The site on this cyanobacterial micrococcal nuclease posed a problem of mixed chemistry. Acidic and basic side chains lay among aliphatic ones on a surface of helices and loops, so a minibinder had to cover nonpolar groups while leaving nearby charges with a partner or access to water.

Target sequence: MALPRHSFHLNVIKDGDTLIASGNNITESVRLYGIDCPELAQAPYGEAARQRIQKLLEPYDTIEVIEVDRDRHGRLVGEVWVEDGCINTQLLAEGHAVAYGRHLKGEFRDRYVQAEAIARKARLNFWQQPRPEMPWDYRQRHPH

Starting 82-residue minibinder: QVDEEFRQAAKSILGNLDLKNLSEKQFERKLKSAQEIIKNNPDKGEGFVAAFTFVLKEAGSPQYKEAKKRLKKALKEAKAKQ

The two are predicted to dock like this:
Amino acid sequence: MALPRHSFHLNVIKDGDTLIASGNNITESVRLYGIDCPELAQAPYGEAARQRIQKLLEPYDTIEVIEVDRDRHGRLVGEVWVEDGCINTQLLAEGHAVAYGRHLKGEFRDRYVQAEAIARKARLNFWQQPRPEMPWDYRQRHPH
Amino acid sequence: QVDEEFRQAAKSILGNLDLKNLSEKQFERKLKSAQEIIKNNPDKGEGFVAAFTFVLKEAGSPQYKEAKKRLKKALKEAKAKQ
């Protein structure tokens, strides 16, 4: 069964894995499924991720979101697609995000794990660090 | 010789596009993505330029020579800022 697809105009990039988009008189907060970007405070990697997703999306009038889930607060959790491919896995493969493995559904896991491994093995961006602090660990140490 | 890790990174950037028939806009977007990798990772730039070029050439893209030329320029500029 095919997942719901939405076509939106991008309004604003909040950070590497969160954006605001609108279409058909509806405004959605969109969380990128299955990935976790460095926090904005994790300089310089958080801001690099935010700037990168901005550059990837800004050439397009519309973006496609494949809805994977909706969270309790109404956020659309999904894959963001443009003509050239999936933004979620692109950020992983460039080293701007890490795969959030324990929440990955089976049909997505191989793609996301493979994409992350590309960046990690090539030591790109976030993975240039010898012992990078995972965003979830950073959040635990900085709860505010 | 093309490093396998960089070949996979290049394939990931290029995605599932028909590489033999990239439109001018598609080529420009993917080239900008490759240039961003080089800009942010200049120590890996030579290997990545070779890999990106190889993937395009292997797929039959007539644009592989232009990609190589522009990515080498981006690498030269990135190293000048080190």
């Amino acid at each position: 069964m095919a997942l719901p697809r939405h076509s939106f105009h991008l309004n604003v990039i909040k950070d590497g894995d969160t954006l605001i988009a609108s279409g058909n008189n509806i405004t959605e907060s969109v969380r990128l499924y299955g990935i976790d970007c460095p926090e904005l405070a994790q300089a310089p990697y958080g801001e690099a991720a935010r700037q990168r997703i901005q550059k990837l999306l800004e050439p397009y009038d519309t973006i496609e979101v494949i809805e994977v889930d909706r969270d309790r607060h109404g956020r659309l959790v999904g894959e963001v697609w443009v003509e050239d491919g999936c933004i979620n896995t692109q950020l992983l493969a460039e080293g701007h995000a890490v795969a959030y493995g324990r929440h990955l559904k089976g049909e997505f896991r191989d793609r996301y794990v493979q994409a992350e491994a590309i960046a990690r093995k090539a030591r790109l961006n976030f993975w240039q660090q010898p012992r990078p602090e995972m965003p979830w660990d950073y959040r635990q140490r900085h709860p505010h | 010789q093309v490093d396998e890790e960089f070949r996979q990174a290049a394939k990931s950037i290029l995605g599932n596009l028909d590489l033999k028939n990239l439109s001018e806009k598609q080529f420009e977007r993917k080239l900008k993505s490759a240039q961003e990798i080089i800009k942010n990772n200049p120590d890996k730039g030579e290997g990545f330029v070779a890999a990106f070029t190889f993937v395009l050439k292997e797929a039959g893209s007539p644009q592989y020579k232009e990609a190589k030329k522009r990515l080498k320029k981006a690498l030269k500029e990135a190293k000048a800022k080190q």

All structures and effects on binding were computed, and should be read as presumably reasonable estimates rather than measurements. Each candidate was built on the best design up to that point, called the baseline, and compared with it.

## Candidate 1: Q8K+E36F

For Q8K+E36F, the predicted verdict was a large loss of binding. In the baseline, Q8 in binder helix 1 rested against target I118, while E36 in helix 2 lay against target R52 and formed a salt bridge with K55. The candidate could not be placed reliably on the target. Phenylalanine cannot form that salt bridge, but the effects of the two substitutions could not be separated here.

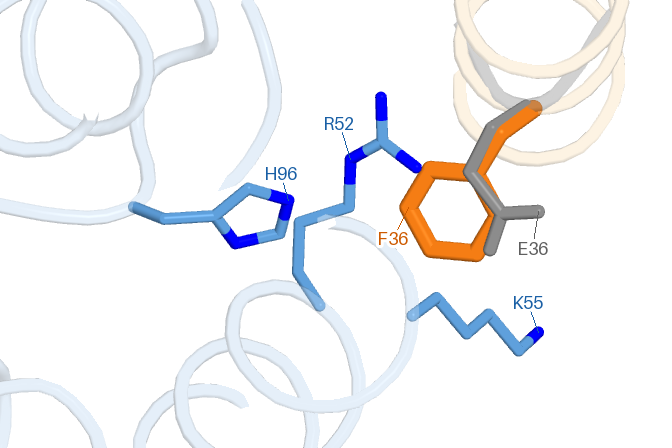
E36F overlaid on the baseline pose near target R52, K55 and H96, with the old side chain in gray, the new one in orange and target residues in blue. In every panel, a dashed line is a polar contact in that particular model; some don't hold up in repeat predictions, and the text doesn't count them.

## Candidate 2: S33L

Next came S33L, which was predicted to worsen binding greatly. S33, in binder helix 2, had formed a hydrogen bond with target R52. Leucine removed the hydroxyl and added bulk, either of which might have mattered, but no dependable binding mode emerged to distinguish them.

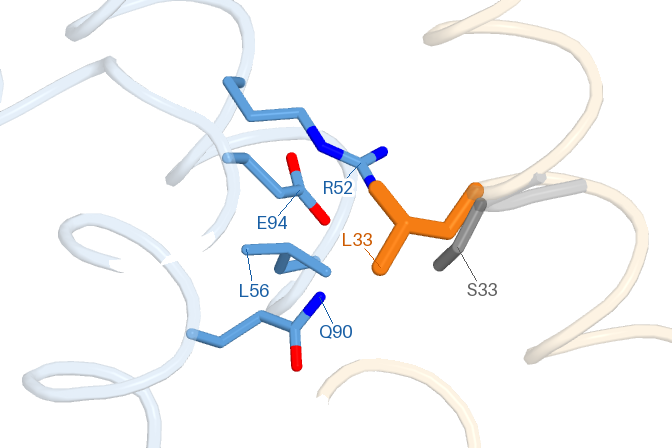
S33L overlaid on the baseline pose, with target R52, L56, Q90 and E94.

## Candidate 3: K30E+K44Y

Evaluating K30E+K44Y gave a binder modelled as far looser than the baseline. K30 in binder helix 2 had contacted target D84, and K44 in helix 3 had lain along target A122 and R123. The geometry of the new complex was uncertain. A carboxylate beside target D84 could have been repelled, although the tyrosine might equally have been responsible.

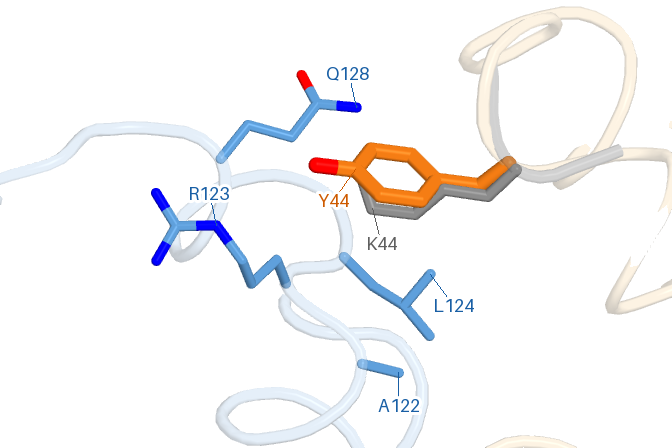
K44Y overlaid on the baseline pose, with target A122, R123, L124 and Q128.

## Candidate 4: L17E

L17E seemed to diminish predicted affinity sharply. L17, in a binder loop, had rested against target D84. The candidate had no well-defined placement, so repulsion between the new glutamate and that aspartate remained an inference, as did any cost of losing the leucine itself.

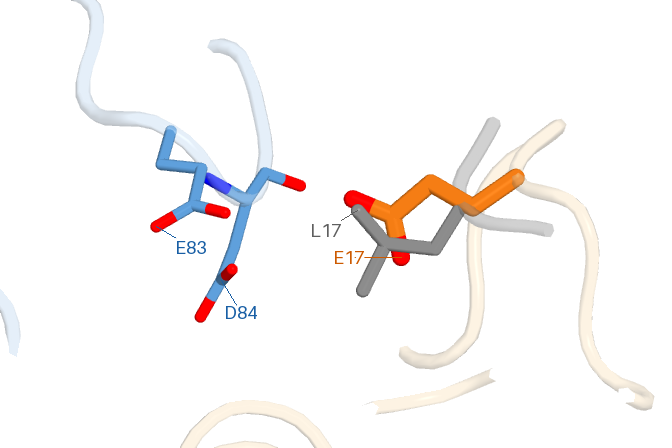
L17E overlaid on the baseline pose, with target E83 and D84.

## Candidate 5: A9T+I37Y

The computed verdict on A9T+I37Y was a large loss. A9 in binder helix 1 had only grazed target I118 and L124, while I37 in helix 2 had packed against target E94 and L124. Both substitutions added volume near the same target leucine, suggesting crowding, but the complex was too uncertain to show this or to implicate either one.

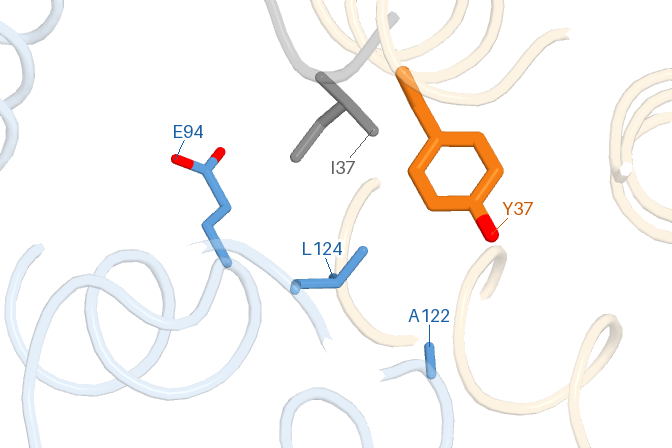
I37Y with target E94, A122 and L124.

## Candidate 6: E5D

E5D was considered next and was predicted to improve binding. In binder helix 1, aspartate lay against target K121 and A122, as glutamate had, and binder S12 gained contact with target I118. Keeping the charge on a side chain shorter by one methylene may have let the helix settle closer to the target. E5D was carried forward into the baseline.

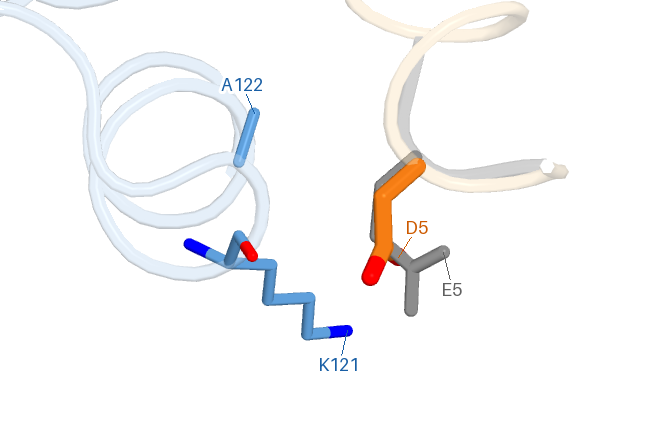
E5D with target K121 and A122.

## Candidate 7: E36F

Evaluated alone, E36F gave a binder expected to be much looser than the baseline. The helix 2 glutamate's salt bridge to target K55 gave way to packing of the ring against target R52. Elsewhere, binder S12 parted from target I118, binder I37 from target L124, and binder N40 lost its backbone hydrogen bond to target Q128. The aromatic contact apparently could not replace the charge pair, and the disturbance spread across the interface.

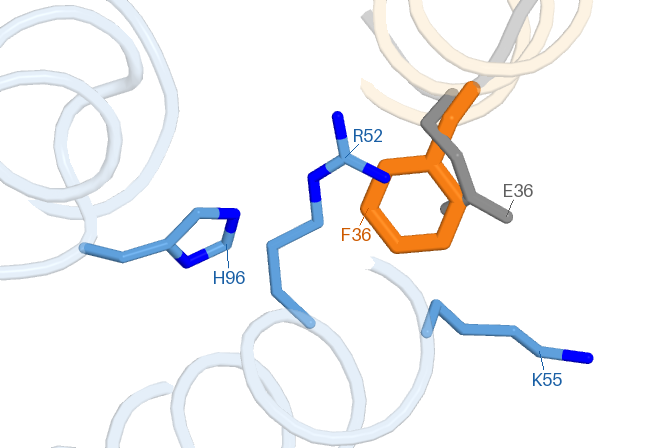
E36F with target R52, K55 and H96.

## Candidate 8: A9F

A9F appeared to reduce modelled affinity greatly. Where the helix 1 alanine had scarcely reached the target, phenylalanine pressed against target A93, E94, I118 and L124, and binder I13 met target E94. However, binder F6, S12 and I37 lost their respective contacts with target A122, I118 and L124. The ring probably acted as a wedge, gaining local packing at its neighbours' expense.

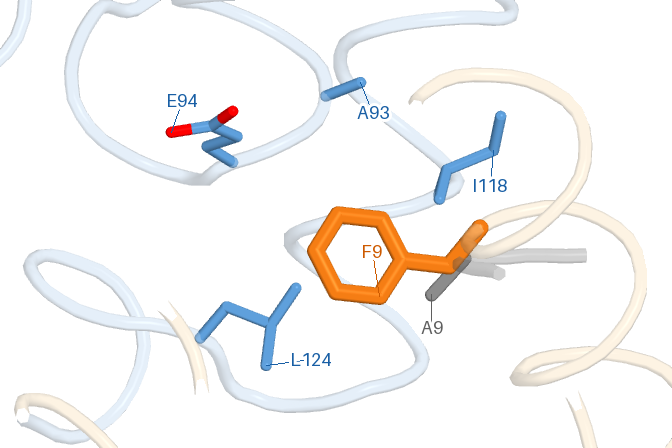
A9F with target A93, E94, I118 and L124.

## Candidate 9: S12A+F54E

For S12A+F54E, the predicted verdict was a gain. Position 12 in binder helix 1 contacted target I118 before and after, whereas position 54 in helix 3 made no persistent target contact in either form. Alanine favors helices and suits an aliphatic neighbour better than serine does, which offered a plausible explanation, but neither substitution was tested alone. Both entered the baseline.

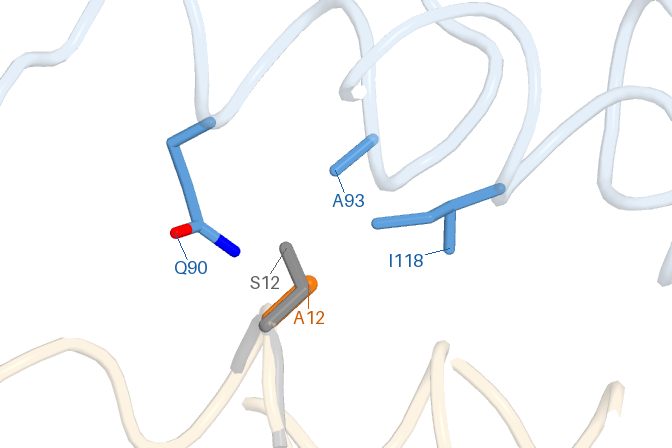
S12A with target Q90, A93 and I118.

## Candidate 10: L17S

L17S followed and was computed to worsen binding severely. The binder's loop leucine only brushed target D84 in this baseline. Serine formed a hydrogen bond to that aspartate, while binder K30 lost its contact with it. Since glutamate had also fared poorly here, leucine's nonpolar bulk may have supported the local structure in a way that a new hydrogen bond could not.

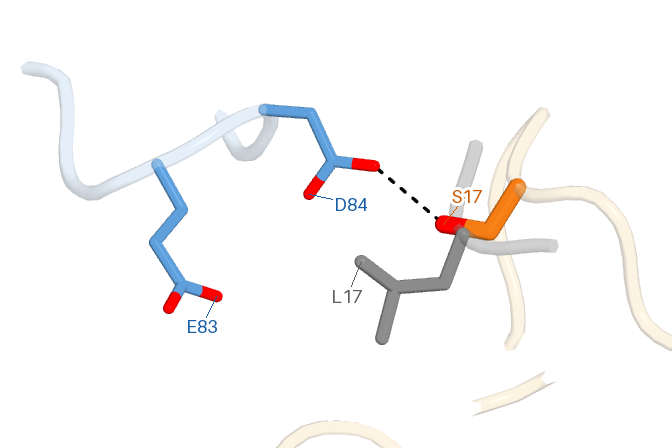
L17S with target E83 and D84.

## Candidate 11: S33E

With S33E, the binder was predicted to hold the target far more loosely than the baseline did. In place of serine's hydrogen bond to target R52, the helix 2 glutamate packed against target R52 and L56 and hydrogen bonded to Q90, but its charge lay close to that of target E94. Binder I13 gained contact with target E94, while binder A12 and I37 separated from target I118 and L124, respectively. Added bulk and repulsion probably outweighed the new interactions.

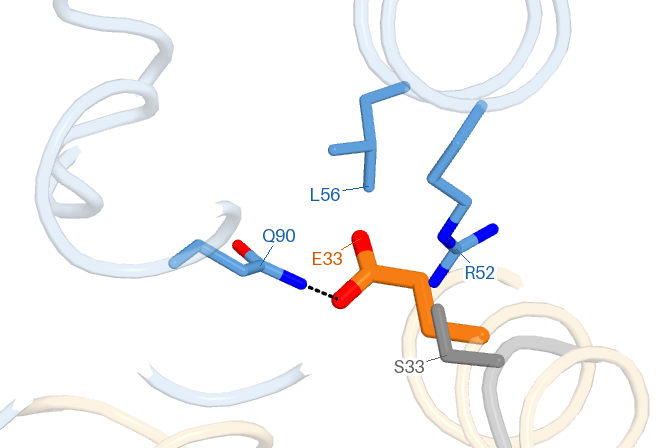
S33E with target R52, L56 and Q90.

## Candidate 12: F6L

F6L seemed to enhance predicted affinity. Phenylalanine in binder helix 1 had packed against target A122, which leucine only skimmed. The contacts did not explain the improvement, although leucine's higher helix propensity might have contributed. F6L was retained in the baseline.

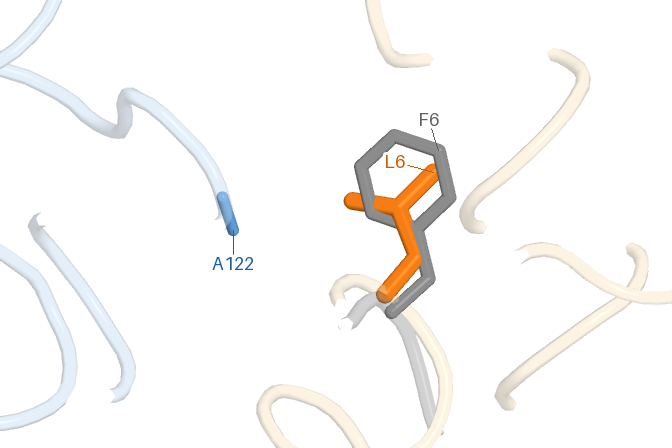
F6L with target A122.

## Candidate 13: S33V

The modelled verdict on S33V was a large loss. The hydrogen bond from binder helix 2 to target R52 disappeared, and valine made only glancing contact with target R52, L56, Q90 and E94. Binder R29 also shifted its packing from target P59 to D84. Together with the leucine and glutamate results, this suggested that the position needed serine's small size, its hydroxyl, or both.

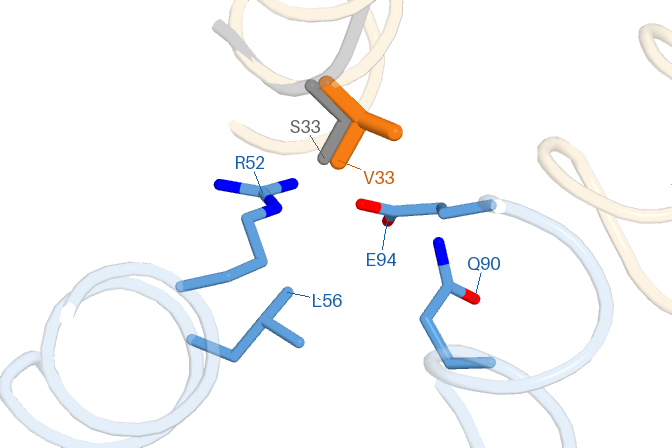
S33V with target R52, L56, Q90 and E94.

## Candidate 14: I37M

Next was I37M, which was expected to leave binding about the same. Methionine in binder helix 2 lay against target E94 and L124 just as isoleucine had, so a flexible nonpolar side chain of similar volume apparently served equally well. The baseline kept I37.

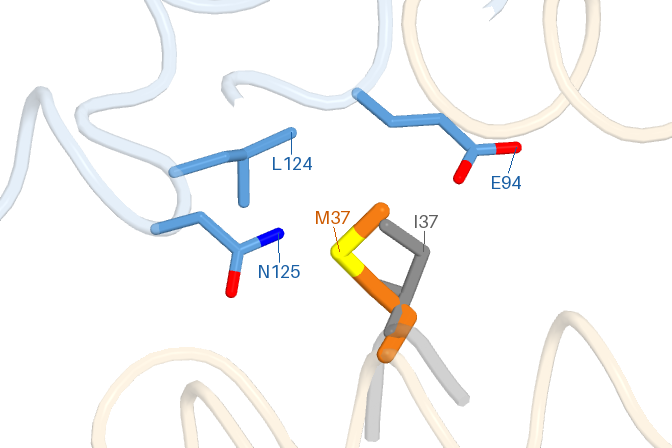
I37M with target E94, L124 and N125.

## Candidate 15: D5G+L6F

Evaluation of D5G+L6F yielded a binder computed to be far looser than the baseline. In binder helix 1, glycine gave up aspartate's packing against target K121 and A122, keeping only a faint contact with the latter. The restored phenylalanine again rested on target A122, while binder A12 lost target I118. Glycine may have destabilized the helix, but the candidate also reversed a favorable substitution, so the loss could not be assigned to glycine alone.

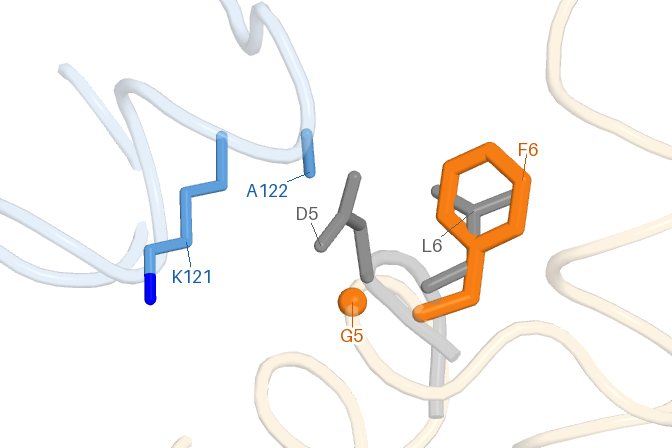
D5G+L6F with target K121 and A122.

## Candidate 16: D5L

D5L appeared to lower predicted affinity steeply. Leucine in binder helix 1 still lay against target K121 but no longer against A122, and it carried no charge to complement the lysine. A short acidic side chain therefore seemed preferable, although no salt bridge had been modelled at this position. The baseline kept D5.

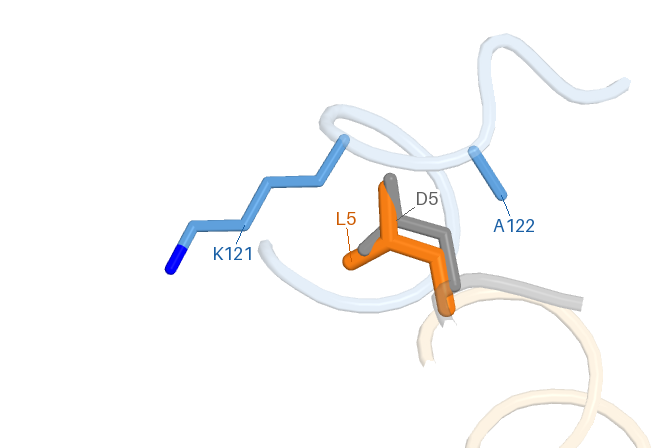
D5L with target K121 and A122.

## The best design and the site's preferences

The best design carried E5D+F6L+S12A+F54E and was predicted to bind far better than the starting design, with a confidently modelled interface.

Final sequence: QVDEDLRQAAKAILGNLDLKNLSEKQFERKLKSAQEIIKNNPDKGEGFVAAFTEVLKEAGSPQYKEAKKRLKKALKEAKAKQ

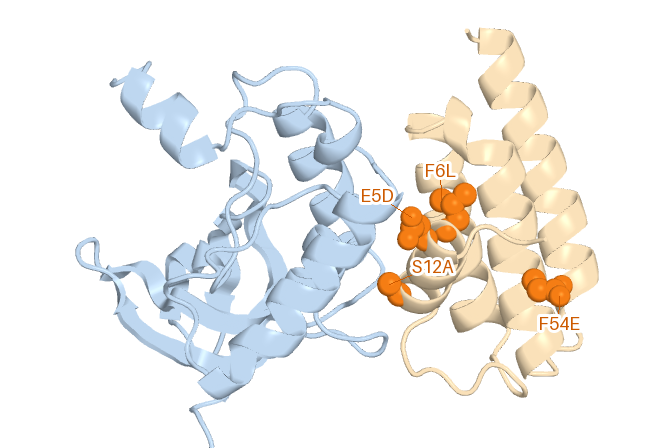
The final complex, with the target in pale blue, the binder in pale orange and side chains that differ from the start as orange spheres.

The predictions favored a largely polar helix 2 as the binder's main contact surface. Binder R29 formed salt bridges with target E83 and D84, lay against target P59 and Y60, and hydrogen bonded to that tyrosine. Binder K30 also met target D84, while binder N40 and the adjoining loop residue N41 hydrogen bonded to the target loop bearing N125 and Q128. None of these was varied alone, so their roles rested on the modelled structure. Single substitutions supported a small hydroxyl side chain at binder position 33 for target R52, a carboxylate at 36 for target K55, and isoleucine or methionine at 37 for target E94 and L124.

Elsewhere in the binder, the predictions favored aspartate at position 5 beside target K121 and A122, leucine over phenylalanine at 6, a small residue at 9 and leucine at loop position 17. Alanine at 12, facing target I118, was favored in combination with F54E. The predictions argued against aromatic bulk at binder positions 9 and 36, larger residues at 33, polar replacements at 17 and removal of the acid at 5. New local contacts were a poor trade when they came with the loss of existing packing against target I118 and L124.